# Side-chain substitutions in a minibinder against methylmalonyl-CoA epimerase

The target was methylmalonyl-CoA epimerase, with this sequence: MVTEGVACSIARVQARGIHHLGVAVEDLDAAVTTYERIFGARLEHRETVPDQGVEAASLKVGEGRVELLASLGEETPVGKFLNKRGPGMHHVAYEVADVRAAIDELAEQGVELVDEEPRQGLFGLEVAFLHPDAVDGVLSELVRHA

The starting minibinder had this sequence: GKKKPPPGSPFALLIRRLYKISQELFAKLMKANYPNYLAKKAYQADPGNEGLKKVYEETRAKYKAAMKVYDKHNEYLEWVRKQ

The two are predicted to dock like this:
Amino acid sequence: MVTEGVACSIARVQARGIHHLGVAVEDLDAAVTTYERIFGARLEHRETVPDQGVEAASLKVGEGRVELLASLGEETPVGKFLNKRGPGMHHVAYEVADVRAAIDELAEQGVELVDEEPRQGLFGLEVAFLHPDAVDGVLSELVRHA
Amino acid sequence: GKKKPPPGSPFALLIRRLYKISQELFAKLMKANYPNYLAKKAYQADPGNEGLKKVYEETRAKYKAAMKVYDKHNEYLEWVRKQ
């Protein structure tokens, strides 16, 4: 019988693309140098963000972007990540047209959000994180240029 | 239950409140973190300086107190979300 015909269609958040890959590193200066030497990355912006316990660098790598994250203390989110898992891939950020609207749509669908309101992120971005369980264990971030 | 609760249910509202509390505690922890981070760096660069040692010890105590509150809350939140 018609099983697909009984399922309701629901709207999905439409990402415009991957905005950046977040990478946790032990030494930000060394990591920036590594990406510049190996991949020809170009440092766009660097920021110390005490409110997030992080020092970050945004690097353009061809058409993509890598956001390097070093901790401002062992008990910060990035510090805890580094202690438990070592340096490595930290999160993926997806650009959306409207972070508030995306949050509302995902919440309506029952998707678990860490941030239920948009907030100020790094480098002038408006952001919201999803819980990693929502995306098969991958910490995922919605972003928009403010 | 095994499935995520519907939006607006009592359980979903509890989870929302616990995340909000976590955000408030995180802000307090970060407010304590940066002075301690800077004090630690200053002391490590001049370890014979008793004034810098005292500032580091004072900021560390405040930081550790905030950290314990934050970590305990998040352990509870994580436990609740998995029920």

All structures and effects on binding described here were predicted computationally, not measured.

## The binder's N-terminal loop and helix 1

The first candidate combined P7N, in the binder's N-terminal loop, with R16K in helix 1, and was predicted to be tolerated. P7 had rested against target E108, whereas the asparagine only grazed target A107 and E108. The lysine still lay against target E116 but lacked the arginine's salt bridge to it. Neither lost contact seemed to matter much in this setting, and the starting design remained the running best.

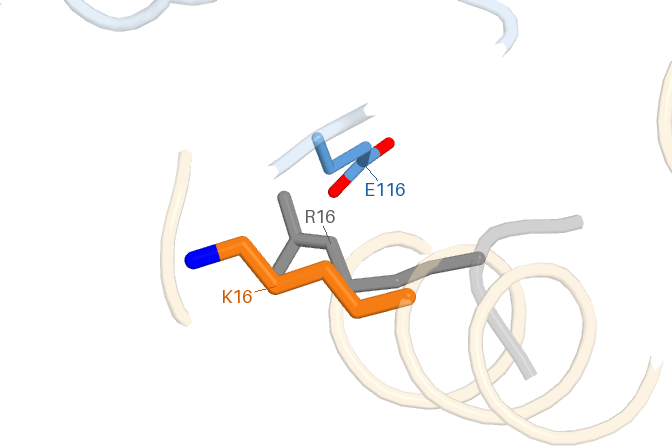
Binder substitution R16K beside target E116, with the old side chain in gray, the new one in orange and the target in blue. Each close-up shows one of several predicted models, with close polar atoms joined by dashes; the text counts only contacts that most of the models share.

Y19V and Y37M, both in helix 1, were together predicted to be severely damaging. Y19 had formed a hydrogen bond with target E112, and Y37 had leaned on target L72. The altered binder could not be placed reliably on the target, so there were no new contacts to interpret, and the harm could not be assigned to either substitution. Both tyrosines stayed.

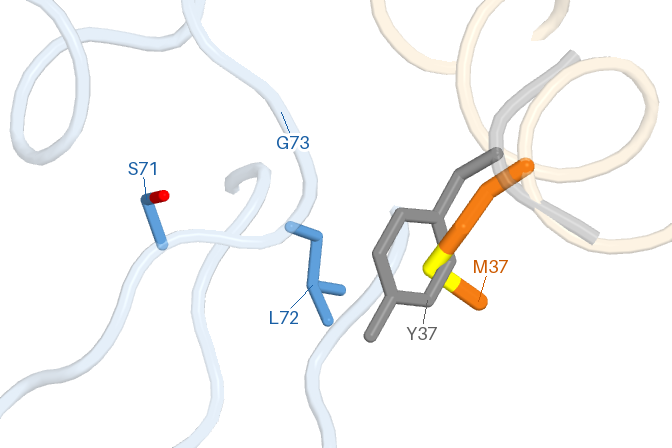
Binder substitution Y37M with target S71, L72 and G73.

The next candidate paired Y34H in helix 1 with R81Q near the end of helix 2. It was predicted to be damaging and was set aside. Y34 had spanned target T48, P50 and L72, but the smaller histidine reached only P50. R81 had made salt bridges with target E112 and D133 while touching and hydrogen bonding to H131, and the neutral glutamine held no lasting contact. The binder also shifted, bringing its Y19 against target E116 and its R16 near the like charge of target R100. Either substitution could have contributed.

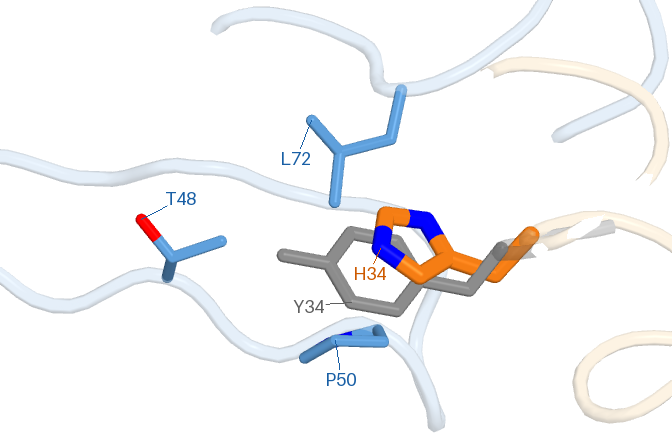
Binder substitution Y34H with target T48, P50 and L72.

K4F in the loop, together with Y19R in helix 1, was predicted to be strongly advantageous. K4 had only brushed target G110 and E112, while F4 lay against E112 and formed a main-chain hydrogen bond with the backbone of G110. At binder position 19, the hydrogen bond to target E112 became a salt bridge, and the arginine also bonded to the backbone of target L113 and rested on V114. Binder P7 gained contact with target A107 as well.

Arginine plausibly suited this acidic stretch because it offers a positive charge and several hydrogen bond donors on a long side chain. The share owed to each substitution was unknown, and both were carried forward in the new running best.

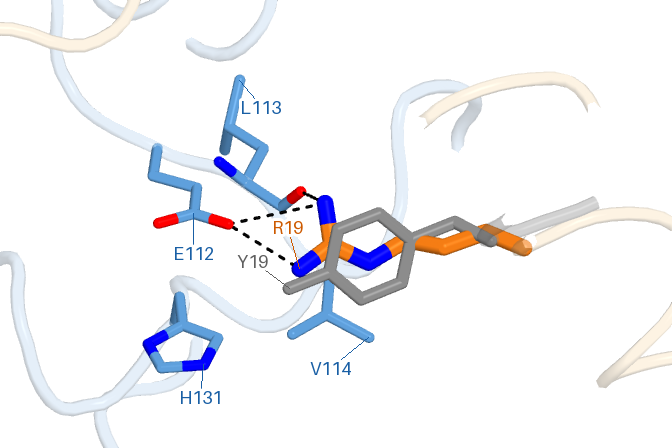
Binder substitution Y19R with target E112, L113, V114 and H131.

## Charged positions on helix 2

K64H, in helix 2, was predicted to be tolerated. Neither lysine nor histidine kept a persistent contact with the target, which fitted the lack of an effect. The running best retained K64.

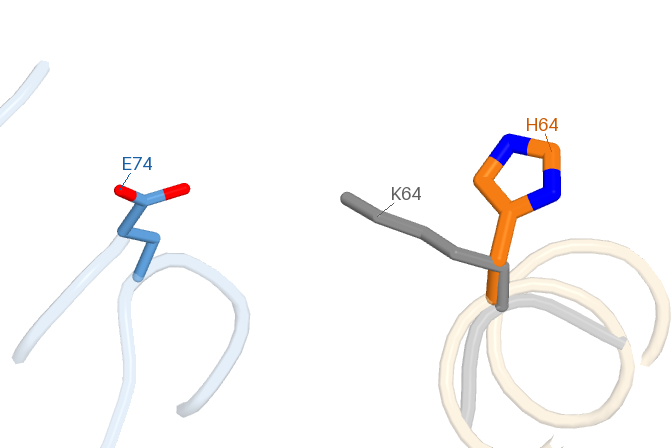
Binder substitution K64H near target E74.

Farther along that helix, R81Y was predicted to be highly damaging and was not kept. The tyrosine touched target E112 and hydrogen bonded to it, but the arginine's salt bridges to target E112 and D133 were gone, as was its hold on H131. Binder R19 also lost contact with target V114. Binder D71 was no longer close to the like charge of target E75, but any relief was evidently too small to compensate. This single substitution suggested that a neutral hydrogen bond donor could not replace a positive charge between these carboxylates.

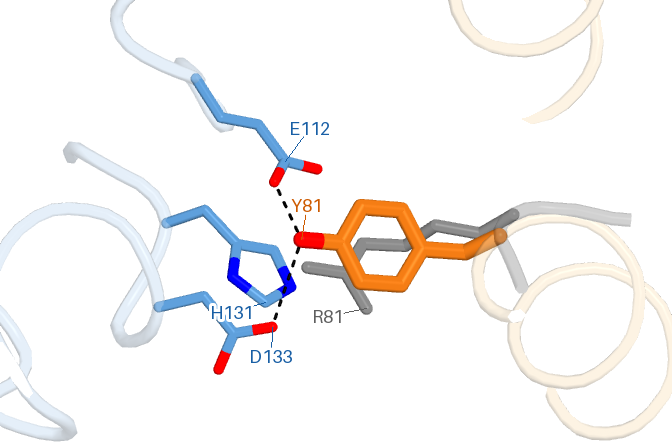
Binder substitution R81Y with target E112, H131 and D133.

## The target loops around E112 and L72

In the binder's N-terminal loop, F4R was predicted to be strongly damaging. The arginine lay against target G110 and E112, but the main-chain hydrogen bond to G110 disappeared, and binder P7 lost target A107. Although a positive charge might seem attractive beside E112, no salt bridge formed. The phenylalanine may have helped seat the loop so that its backbone could pair with the target's, and it stayed in the running best.

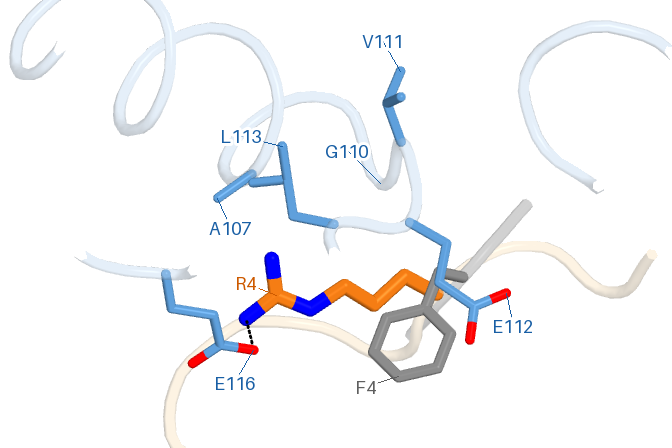
Binder substitution F4R with target A107, G110, V111, E112, L113 and E116.

A candidate carrying R16K and N33F, both in helix 1, was predicted to be damaging and was dropped. The lysine again touched target E116 without a salt bridge. N33 had hydrogen bonded to the backbone of target L72, which a phenylalanine side chain cannot do, and the ring instead settled against target L72, G73 and T76. Around it, binder M30 lost target T76, binder Y34 lost target L72, and binder Y63 lost its bond to the backbone of target E75. Since R16K had been tolerated in an earlier pair, crowding by F33 was the likelier cause, although N33F was not examined alone.

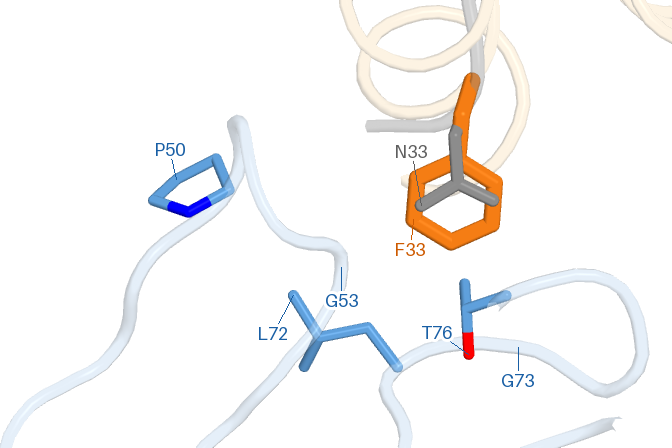
Binder substitution N33F with target P50, G53, L72, G73 and T76.

The charge reversal R81E in helix 2 was predicted to be severely damaging. Where the arginine had engaged target E112, H131 and D133, the glutamate found no stable partner, and binder R19 again came away from target V114. An acidic side chain would be expected to repel this patch. Neutral tyrosine had also fared very badly, however, so losing the arginine's interactions may have been explanation enough. R81 was retained.

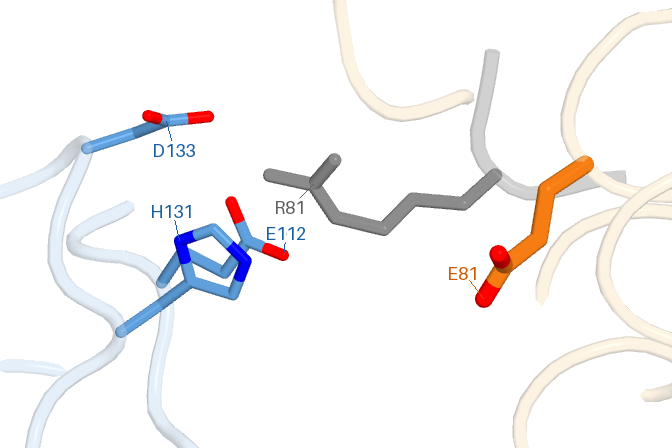
Binder substitution R81E with target E112, H131 and D133.

K20S in helix 1 was predicted to be tolerated, leaving the running best unchanged. The lysine had formed a salt bridge with target E117, and the short serine made no regular contact. Salt bridges exposed to water often contribute little, which might explain why this one was dispensable.

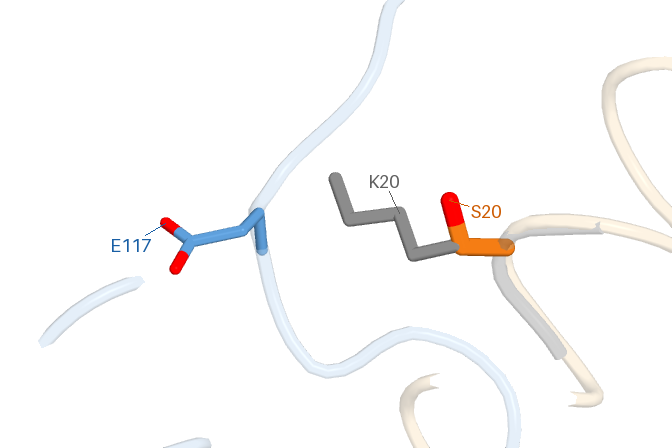
Binder substitution K20S near target E117.

Introducing leucines through F4L in the loop and Y34L in helix 1 was predicted to be highly damaging. L4 touched target V111 and E112 but lacked the backbone hydrogen bond to G110, while L34 kept target P50 and lost L72. Binder P7 also parted from target A107, and binder Y63 no longer bonded to the backbone of target E75. Leucine preserved hydrophobic character without the reach or flat shape of a ring, though the cost could not be divided between the sites. Neither substitution was carried forward.

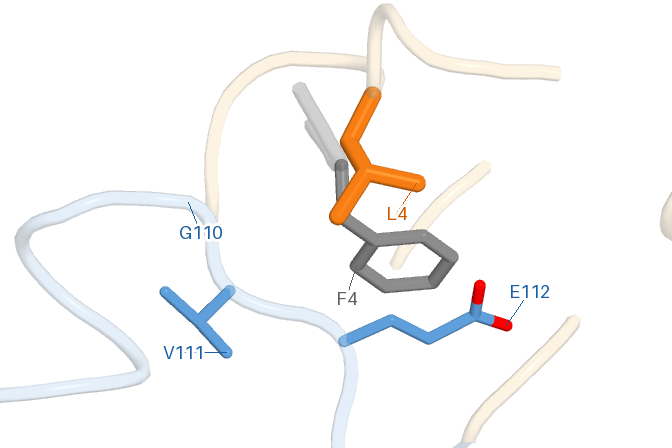
Binder substitution F4L with target G110, V111 and E112.

P7N in the loop and R19V in helix 1 were jointly predicted to be strongly damaging, and the running best stood. N7 only skimmed target A107 and E108, where the proline had sat closely. The short, nonpolar valine gave up the salt bridge to target E112 and the bond to the L113 backbone, and it scarcely reached V114. Binder F4 gained some contact with target G110, but binder R81 lost target H131 and D133. The earlier tolerance of a pair containing P7N pointed toward R19V, without isolating it. Binder R19 and R81 may have supported each other around target E112, since candidates replacing either one could disturb the other.

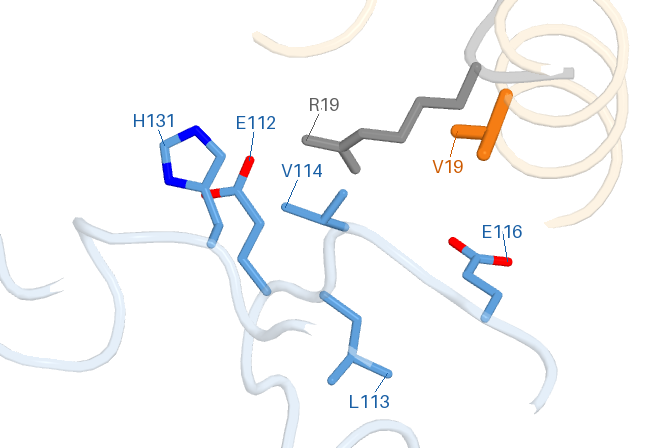
Binder substitution R19V with target E112, L113, V114, E116 and H131.

## The face toward target E75 and P50

M67A, in helix 2, was predicted to be advantageous. Alanine touched target E75, as methionine had, and the new interactions appeared at neighboring positions: binder R60 formed a salt bridge with target E74, and binder K64 formed one with target E75. Removing the long side chain probably let these basic residues approach the acidic loop. This candidate became the running best, adding M67A to K4F and Y19R.

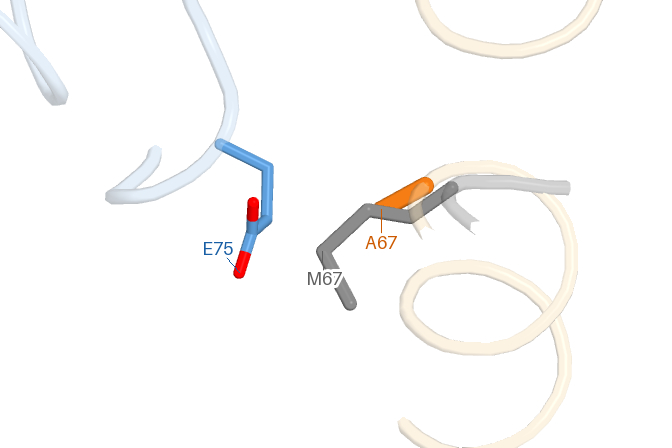
Binder substitution M67A beside target E75.

Y34F in helix 1 was predicted to be tolerated. Phenylalanine covered target P50 and L72 just as tyrosine had, implying that the hydroxyl added little. Histidine and leucine had each failed to reach L72, so a six-membered aromatic ring appeared to fit here. With no predicted gain, Y34 was kept.

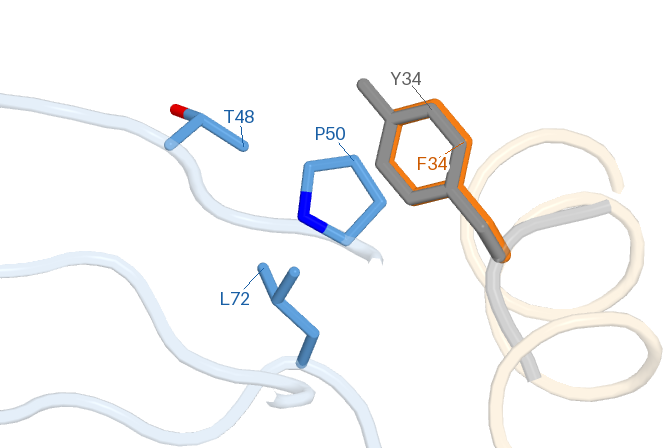
Binder substitution Y34F with target T48, P50 and L72.

## The two ends of the binder chain

Combining F4L in the loop with R81Y in helix 2 gave a candidate predicted to be severely damaging. L4 touched target G110 without the backbone hydrogen bond, and Y81 merely rested on target E112, with no salt bridges and no contact with H131. Elsewhere, binder P7 lost target A107, binder R19 lost target V114, and binder R16 lost a salt bridge to target E117. R81Y had already been highly damaging alone, so this result did not establish a separate cost for F4L. The pair was discarded.

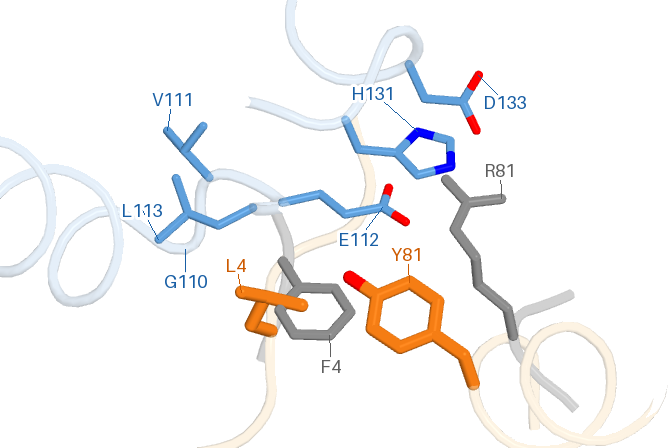
Binder substitutions R81Y and F4L with target G110, V111, E112, L113, H131 and D133.

## Around target P77 and K80

In helix 2, A67N was predicted to be tolerated. The asparagine kept the alanine's contact with target E75 and added hydrogen bonds to target E75 and K80. These brought no clear benefit, perhaps because polar groups must give up bonds to water in order to bond to each other. Asparagine is also shorter than methionine, consistent with a preference for a compact residue here. The running best kept A67.

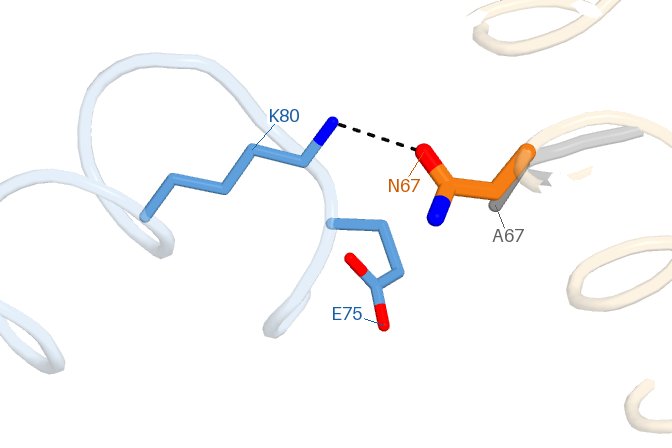
Binder substitution A67N with target E75 and K80.

The helix 1 substitution F26Q was predicted to be tolerated and did not displace the running best. The ring had lain against target Q52 and P77, whereas the glutamine made only glancing contact with P77. Binder L29 gained contact with target E75, and binder R81 sat less closely against target E112 while keeping its salt bridge. Either the ring contributed little or the adjustment offset its loss, and the contacts did not settle which.

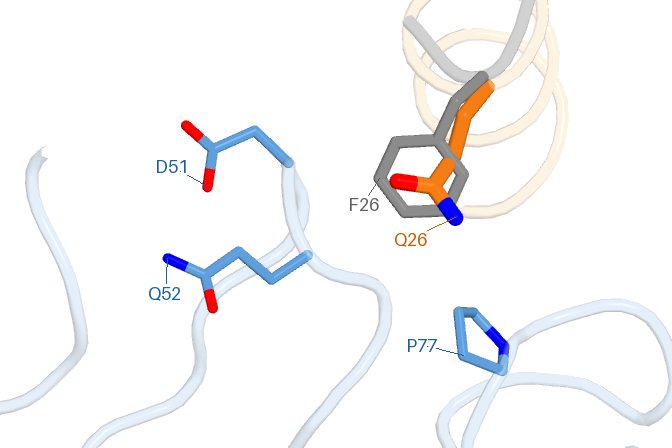
Binder substitution F26Q with target D51, Q52 and P77.

## The whole interface

The best design overall carried K4F, Y19R and M67A, a combination predicted to be strongly advantageous relative to the start.

Its sequence was: GKKFPPPGSPFALLIRRLRKISQELFAKLMKANYPNYLAKKAYQADPGNEGLKKVYEETRAKYKAAAKVYDKHNEYLEWVRKQ

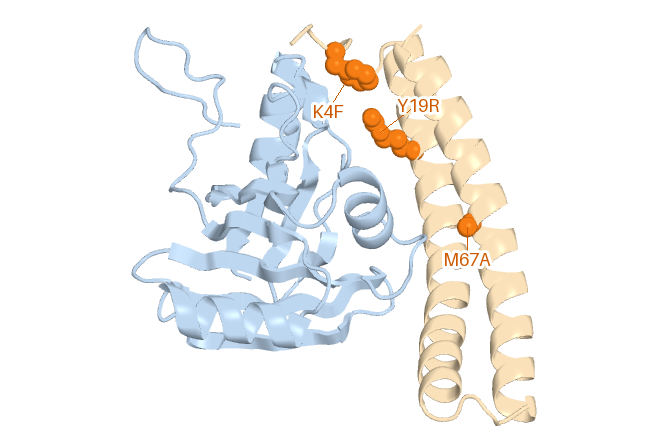
The final complex, with the target in pale blue, the binder in pale orange and the side chains from K4F, Y19R and M67A as orange spheres.

The predictions chiefly favored a binder that gripped the region around target E112. Arginine at binder position 81 bridged target E112 and D133 and held H131, while arginine at binder position 19 engaged target E112 and the adjacent backbone. Phenylalanine at binder position 4 accompanied a main-chain bond to target G110 that was absent with lysine, arginine or leucine.

Near target L72 through E75, the predictions favored a compact residue such as alanine or asparagine at binder position 67, with binder R60 and K64 free to meet the target's glutamates. Tyrosine or phenylalanine suited binder position 34. On weaker evidence, binder position 33 was best left small and able to hydrogen bond. Binder positions 20 and 26 accepted the neutral polar residues tried.

The clearest changes to avoid were a neutral or acidic replacement for binder R81 and an arginine in place of binder F4. Candidates with paired substitutions also cautioned against valine at binder position 19 and a bulky ring at position 33. Extra hydrogen bonds or a nearby opposite charge did not by themselves ensure better predicted binding.